Reading a nanobody interface, mutation by mutation

The starting design is a 120-residue nanobody that sits across helices and loops of its target, a phosphopantetheine-binding protein from Nocardia. Every structure and every shift in binding described here comes from computation, not experiment.

Target sequence: MTSSIEEQIGRIIAGLAPKADISIEPNSRLVEDLGFNSLILLELAIALEAEFSLPDLDPSAAAQIVTVADVIELTVGRLPAAESEPV

Starting design: EVQLVESGGGLVQAGGSLRLSCAASGFSVSTNDMYWYRQAPGKEREWVAAILRNGRTLYADSVKGRFTISRDNSKNTVYLQMNSLKPEDTAVYYCNVNVAVGIGRADSYWGQGTQVTVSS

Computed backbone of the complex, before any changes:
């Protein structure tokens, strides 16, 4: 309850990033800044699906993932409607 | 062609307020995540706030409750309302966007920054 989804996503990304000593911030680019490659991007998708119980990710939405903030938006938008958030 | 122009910085006493503006061109603020960063002398640039394309806002812990990010899509402009300013907030404030250039890739664009100085 007290742990933010942003913090949880940050820990997952930090665990996968080849450049472990780099600050992970919402505008950090997975490839250009954190050193992700296509295999690590796949591992990230799998980890997010497992951690947040997401349905199968839409390939077009997954192709739009560039930054940590994109991961946050994708994850938040795919969460079950367990929390009422205003639009 | 992507450009970001920050304005609204200045000298203010501790406890005061400032509103920063980031006028954007070459892309739409309504369809891109927008960020504010700051860099104090002798420190690394640090993230301050974000407004995501879906309207969700994110804040660094050091500014939560004091700063508010917002946008005006009709003016293609993002704002940072800074209240209860502290000397620790003294920095050059930068606006930032990452614009997609391919699958999984983006170019990062930064403004030239606007100086905020908070005197004690």
């Amino acid at each position: 309850m007290t742990s933010s989804i942003e913090e949880q996503i940050g820990r997952i990304i930090a665990g996968l990033a080849p450049k472990a000593d780099i600050s992970i911030e919402p505008n950090s680019r997975l490839v250009e800044d954190l050193g992700f490659n296509s295999l690590i991007l796949l591992e990230l998708a799998i980890a997010l699906e497992a951690e947040f119980s997401l349905p199968d990710l839409d390939p077009s939405a997954a192709a739009q993932i560039v930054t940590v903030a994109d991961v946050i938006e994708l994850t938040v938008g795919r969460l079950p409607a367990a929390e009422s958030e205003p639009v | 062609e992507v450009q970001l122009v920050e304005s609204g910085g200045g000298l203010v006493q501790a406890g005061g307020s400032l509103r920063l503006s980031c006028a954007a061109s070459g892309f739409s603020v309504s369809t891109n995540d927008m960020y504010w960063y700051r860099q104090a002398p002798g420190k690394e640039r640090e993230w301050v706030a974000a407004i995501l394309r879906n309207g969700r806002t994110l804040y660094a812990d050091s500014v939560k409750g004091r700063f508010t990010i917002s946008r005006d899509n009709s003016k293609n402009t993002v704002y940072l309302q800074m209240n209860s300013l502290k000397p620790e907030d003294t920095a050059v404030y930068y606006c930032n966007v990452n614009v997609a250039v391919g699958i999984g890739r983006a170019d990062s664009y930064w403004g030239q920054g606007t100086q905020v100085t908070v005197s004690s």

Residues are numbered sequentially along each chain, not by an antibody scheme. The binder's Tyr35, in CDR1, joins framework residues Tyr37 and Trp47 against the target's Glu25 to Asn27 loop. CDR2 faces the target's acidic Glu6, Asp70 and Glu73, while CDR3 reaches its Asn27, Arg29 and Glu32.

Does the Leu52Lys + Asn98Lys + Ile103Leu + Arg105Gln variant hold on to the target more tightly?

Result: Seemingly not; its predicted grip loosens. The binder's Leu52 rested against target Glu73, and its Asn98 hydrogen-bonded to the backbone of target Asn27. The variant cannot be placed reliably, and no single mutation can be blamed.

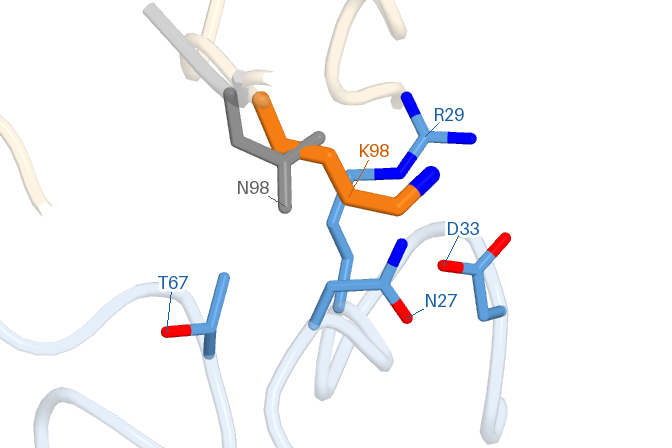
Asn98Lys overlaid on the earlier pose near target Asn27, Arg29 and Thr67, with the old side chain gray, the new one orange and target residues blue. Only one of the repeated predictions is pictured each time, with dashes for its possible hydrogen bonds; some don't hold up in repeat predictions, and the text doesn't count them.

What happens to affinity when Tyr35Asp is introduced?

Result: Predicted affinity falls. The tyrosine lay against target Pro26, Asn27 and Ala69 and hydrogen-bonded to the Pro26 backbone. Aspartate yields no dependable pose, perhaps because burying a charge here is costly.

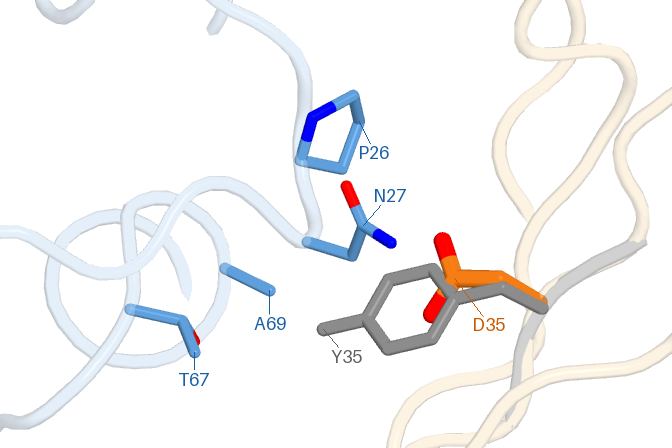
Tyr35Asp overlaid on the earlier pose beside target Pro26, Asn27 and Ala69.

Does Arg105Trp, in CDR3, hurt or help binding?

Result: Neither, by prediction. Both side chains lean on target Glu32, which suggests this contact does not need a positive charge.

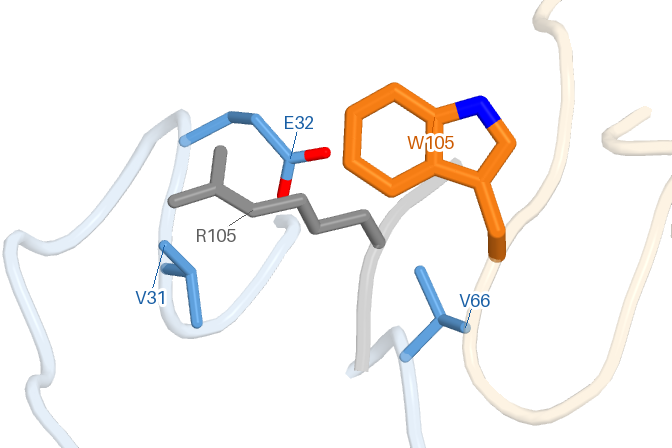
Arg105Trp with target Val31, Glu32 and Val66.

Does Arg56Glu, in CDR2, bring stronger binding than the best design so far?

Result: No; modelled binding is about equal. A salt bridge to target Glu6 becomes a meeting of like charges, while the glutamate gains contact with target Val76. That contact may compensate, or the bridge may be worth little.

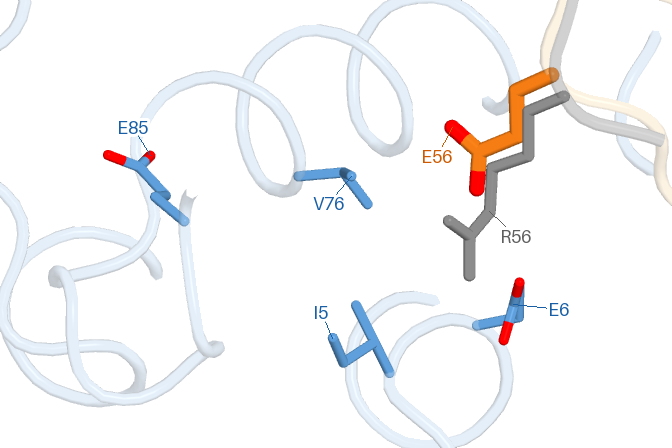
Arg56Glu with target Ile5, Glu6 and Val76.

Does Arg53Val + Arg56His + Asn96His + Gly104Met improve binding?

Result: No, it makes predicted binding worse. It removes the binder's salt bridges to target Glu6, Asp70 and Glu73, and replaces Asn96, a hydrogen-bond partner of target Asn27. Without a trustworthy pose, the four effects remain unresolved.

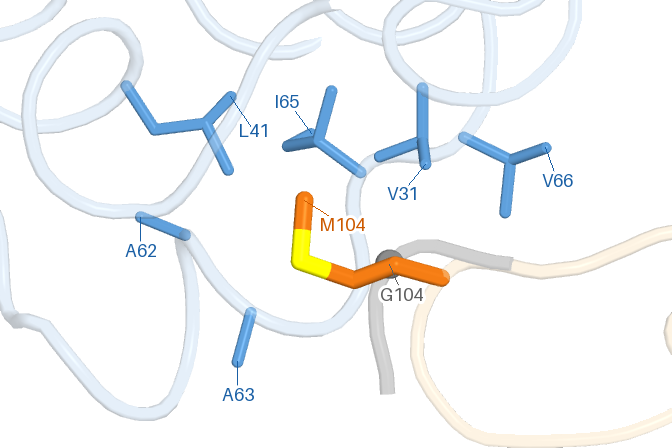
Gly104Met among target Val31, Leu41, Ala63 and Ile65.

Does the Ser108Val variant grip the target more tightly?

Result: Seemingly not; its computed grip stays similar. This CDR3 valine settles against target Arg29, which serine only grazed. However, binder Asn98 loses its contact with Arg29 and binder Tyr35 its hydrogen bond, possibly cancelling any gain.

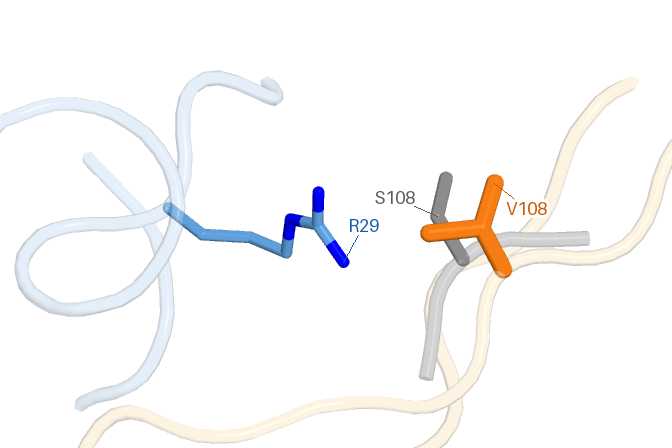
Ser108Val beside target Arg29.

What happens to affinity with Tyr35Thr?

Result: Predicted affinity holds steady. Threonine keeps only the contact with target Asn27, so the aromatic ring appears dispensable. The earlier trouble with aspartate therefore probably reflects charge more than size.

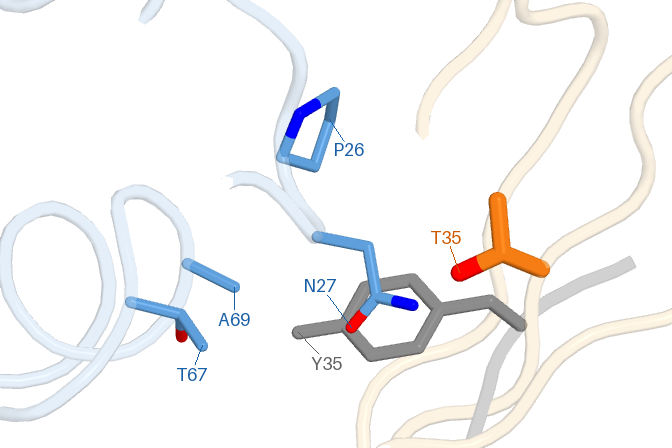
Tyr35Thr with target Pro26, Asn27 and Ala69.

Does Asp33Ile + Tyr35Lys + Gly104Ser + Asp107Phe help or hurt?

Result: It is predicted to hurt, and no convincing pose emerges. Removing binder Asp33 from beside target Asp70 and Glu73 should ease repulsion, but lysine again puts a charge at position 35. That is one possible cause among four mutations.

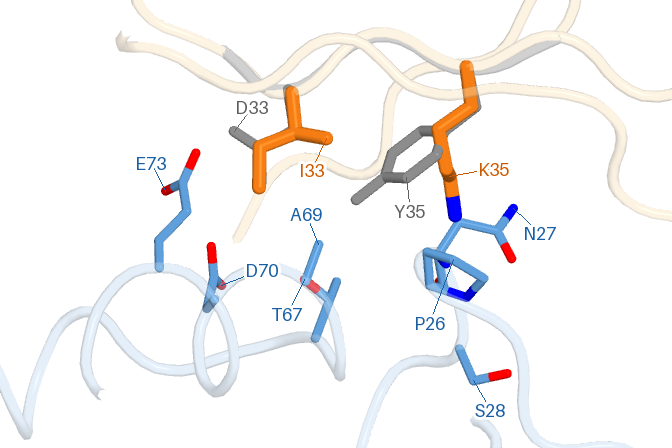
Tyr35Lys and Asp33Ile overlaid on the earlier pose near target Pro26, Asn27, Asp70 and Glu73.

Does Leu52Ala + Leu58Asn + Asn96Arg + Ala106His bring about stronger binding?

Result: No, modelled binding weakens. The two CDR2 leucines covered target Glu73, Glu6 and Pro26, and the backbone of binder Ala106 bonded to target Arg29 and Glu32. Lost packing or added bulk could be responsible, but the variant's placement is too uncertain to tell.

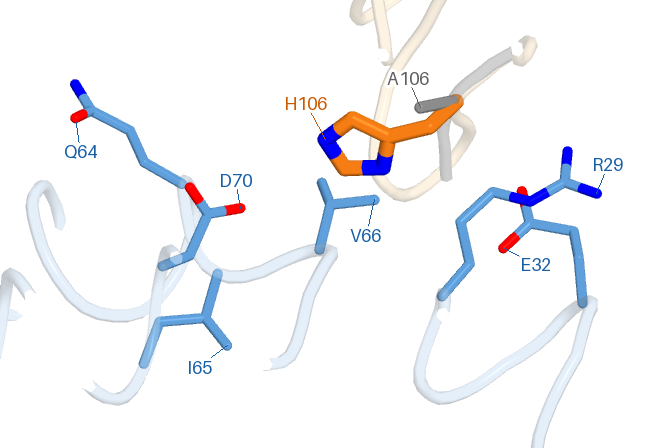
Ala106His overlaid on the earlier pose near target Arg29, Glu32 and Val66.

Does Asn98Asp improve binding?

Result: No, binding is predicted to worsen, with no reliable pose. This CDR3 asparagine hydrogen-bonded to the backbone of target Asn27 and touched Arg29 and Thr67. Aspartate has nearly the same shape, but its side chain is charged and cannot donate a hydrogen bond; either difference may matter.

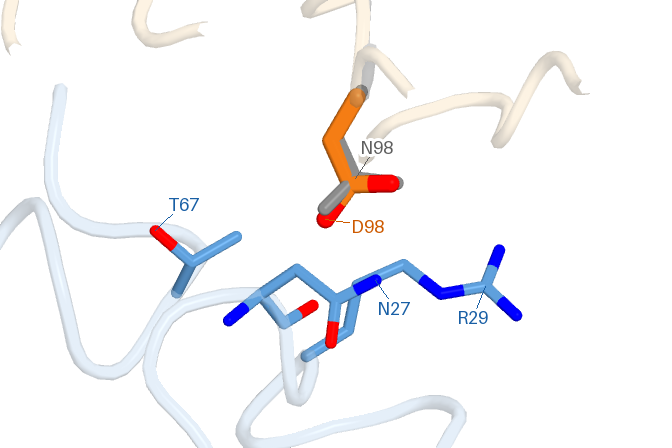
Asn98Asp overlaid on the earlier pose with target Asn27, Arg29 and Thr67.

Does the Ala100Arg variant hold on more tightly?

Result: Seemingly yes, as modelled. Alanine made no lasting contact, whereas arginine reaches from CDR3 to hydrogen-bond with the backbone of target Gln64, lie along Val66 and form a salt bridge with Asp70. Its length and charge seem to suit this acidic edge. Contacts around target Glu73 also rearrange, with binder Asn54 and Arg56 engaging it as Arg53 loses its bridge there. This variant replaces the starting design as the best design so far.

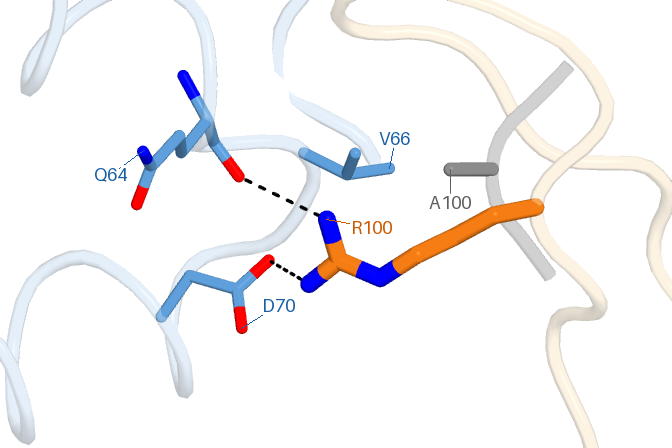
Ala100Arg with target Gln64, Val66 and Asp70.

What happens to affinity when Asp107Asn is added?

Result: Computed affinity holds steady. Either residue only brushes target Arg29, so the charge at this CDR3 position seems to matter little.

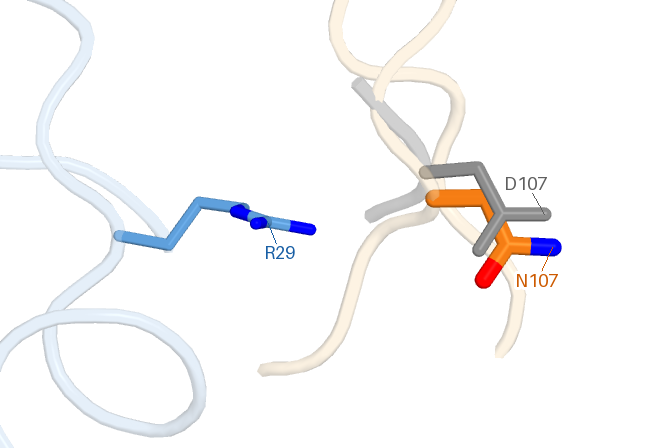
Asp107Asn beside target Arg29.

Does Ile103Val hurt or help?

Result: Neither, in the prediction. The shorter CDR3 side chain nearly loses touch with target Ala63, suggesting that this contact contributes little.

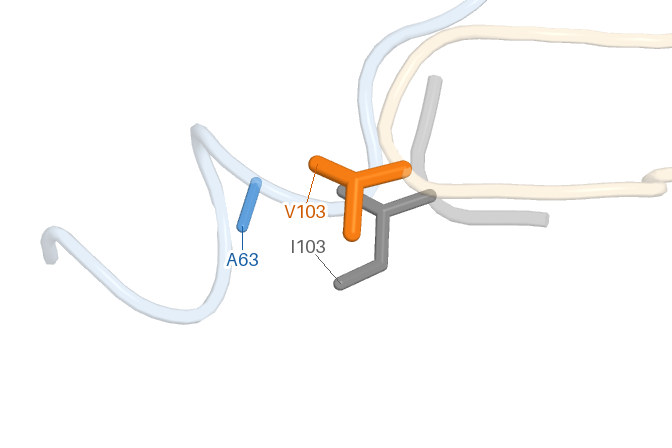
Ile103Val beside target Ala63.

Does Gly104Asn bring stronger binding than the best design so far?

Result: Yes, stronger binding is predicted. Glycine merely skimmed the surface. Asparagine nestles against target Leu41 and hydrogen-bonds to the backbone of Ala62 and Ile65, while its own backbone bonds to that of Ala63. A small amide seems well suited to anchoring CDR3 on these main-chain groups. The mutation is carried forward.

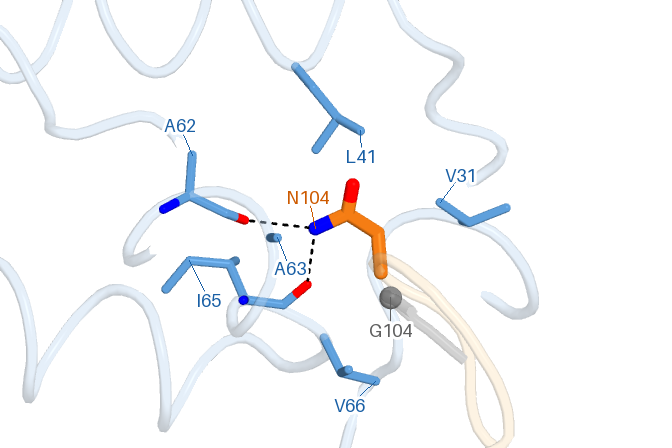
Gly104Asn among target Leu41, Ala62, Ala63 and Ile65.

Does Asp33Glu + Leu52His + Asn54Arg + Arg105Gly improve binding?

Result: No, it makes computed binding worse. Histidine gains a hydrogen bond to target Asp70, but glutamate keeps a negative charge beside that same residue. Position 54 loses its hydrogen bond to target Glu73, and glycine gives up most contact with target Glu32. Elsewhere, binder Arg56 loses its bridge to Glu6 and binder Asn104 its backbone bond to Ala63. Together, the losses may outweigh the new contacts.

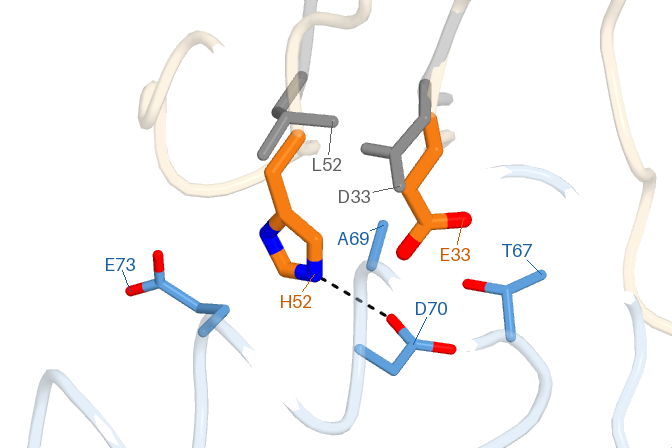
Leu52His and Asp33Glu with target Ala69, Asp70 and Glu73.

Does the Asp33Asn + Arg53Lys + Ala106Gly + Ser108Asn variant hold the target more tightly?

Result: Seemingly yes, by prediction. The binder's Asn33 turns a like-charge encounter with target Asp70 into a hydrogen bond, and its Lys53 bridges both Asp70 and Glu73, where arginine had been bridging only Asp70. Gly106 preserves the backbone bonds to target Arg29 and Glu32, and Asn108 gains a hydrogen bond to target Asn27 as binder Tyr37 loses one. Better charge matching is a plausible reason, though no mutation earns the credit alone. All four are kept.

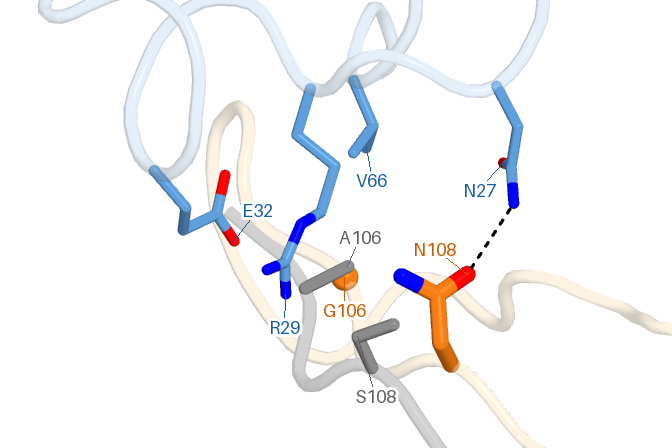
Ala106Gly and Ser108Asn with target Asn27, Arg29 and Glu32.

What happens to affinity when Leu58Asn is introduced by itself?

Result: Predicted affinity falls sharply. Leucine fitted against target Glu6 and Pro26, while asparagine offers only a hydrogen bond to Glu6. The binder's Lys53 and Asn108 each lose a hydrogen bond as well. A polar contact apparently cannot replace nonpolar packing here.

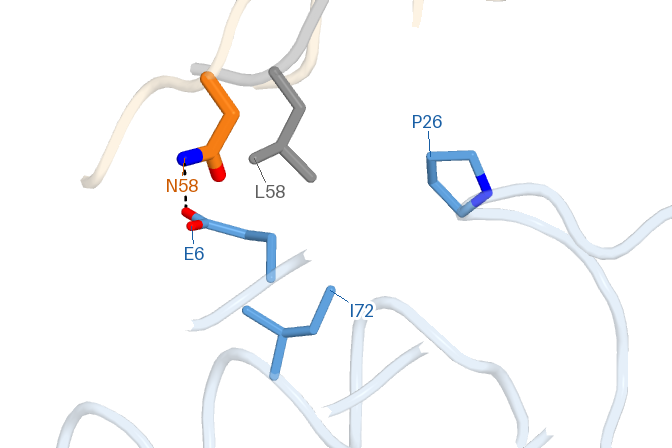
Leu58Asn with target Glu6, Pro26 and Ile72.

Does Asn33Arg help or hurt binding?

Result: It is predicted to hurt badly. Arginine replaces the hydrogen bond to target Asp70 with salt bridges to Asp70 and Glu73, but binder Lys53 loses both of its own, and binder Tyr35 leaves target Ala69. The two positive side chains probably compete for the same partners.

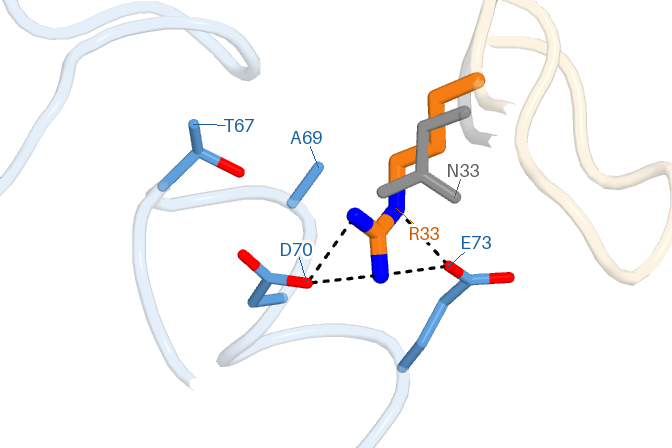
Asn33Arg with target Ala69, Asp70 and Glu73.

The best design overall carries Asp33Asn + Arg53Lys + Ala100Arg + Gly104Asn + Ala106Gly + Ser108Asn. It is predicted to bind far better than the starting design, with moderate confidence in the modelled interface.

Final design: EVQLVESGGGLVQAGGSLRLSCAASGFSVSTNNMYWYRQAPGKEREWVAAILKNGRTLYADSVKGRFTISRDNSKNTVYLQMNSLKPEDTAVYYCNVNVRVGINRGDNYWGQGTQVTVSS

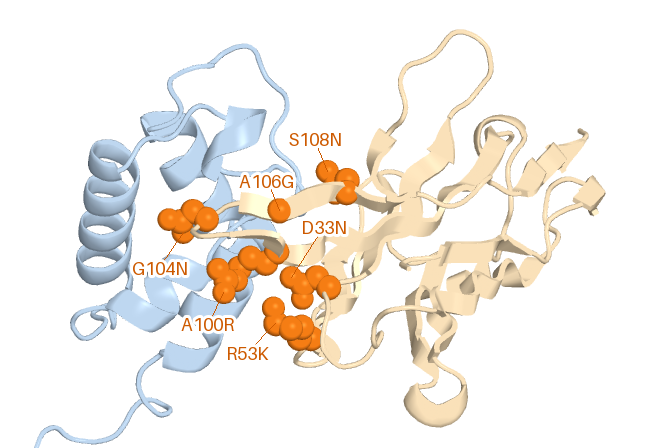
The final complex, with the target pale blue, the binder pale orange and side chains that differ from the start as orange spheres.

For this target, the predictions favor a CDR3 that reaches the target's Ala62 to Val66 stretch, with an amide at binder position 104 to bond to the backbone and a long arginine at 100. That arginine ends up lying on target Gln64 and Val66 without its salt bridge, so reach may matter as much as charge. Opposite target Asp70 and Glu73, they favor Lys53 beside a neutral, polar Asn33, although these arrived together with Gly106 and Asn108. Around the target's Glu25 to Asn27 loop, they favor keeping the binder's nonpolar Leu58 and neutral Asn98; its Tyr37 and Trp47 also cover that loop but were never varied.

Binder positions 56, 103, 105 and 107 tolerate the single mutations tried. The changes the predictions warn against are an acid at 35 or 98, a small polar residue at 58, and an arginine at 33 competing with Lys53.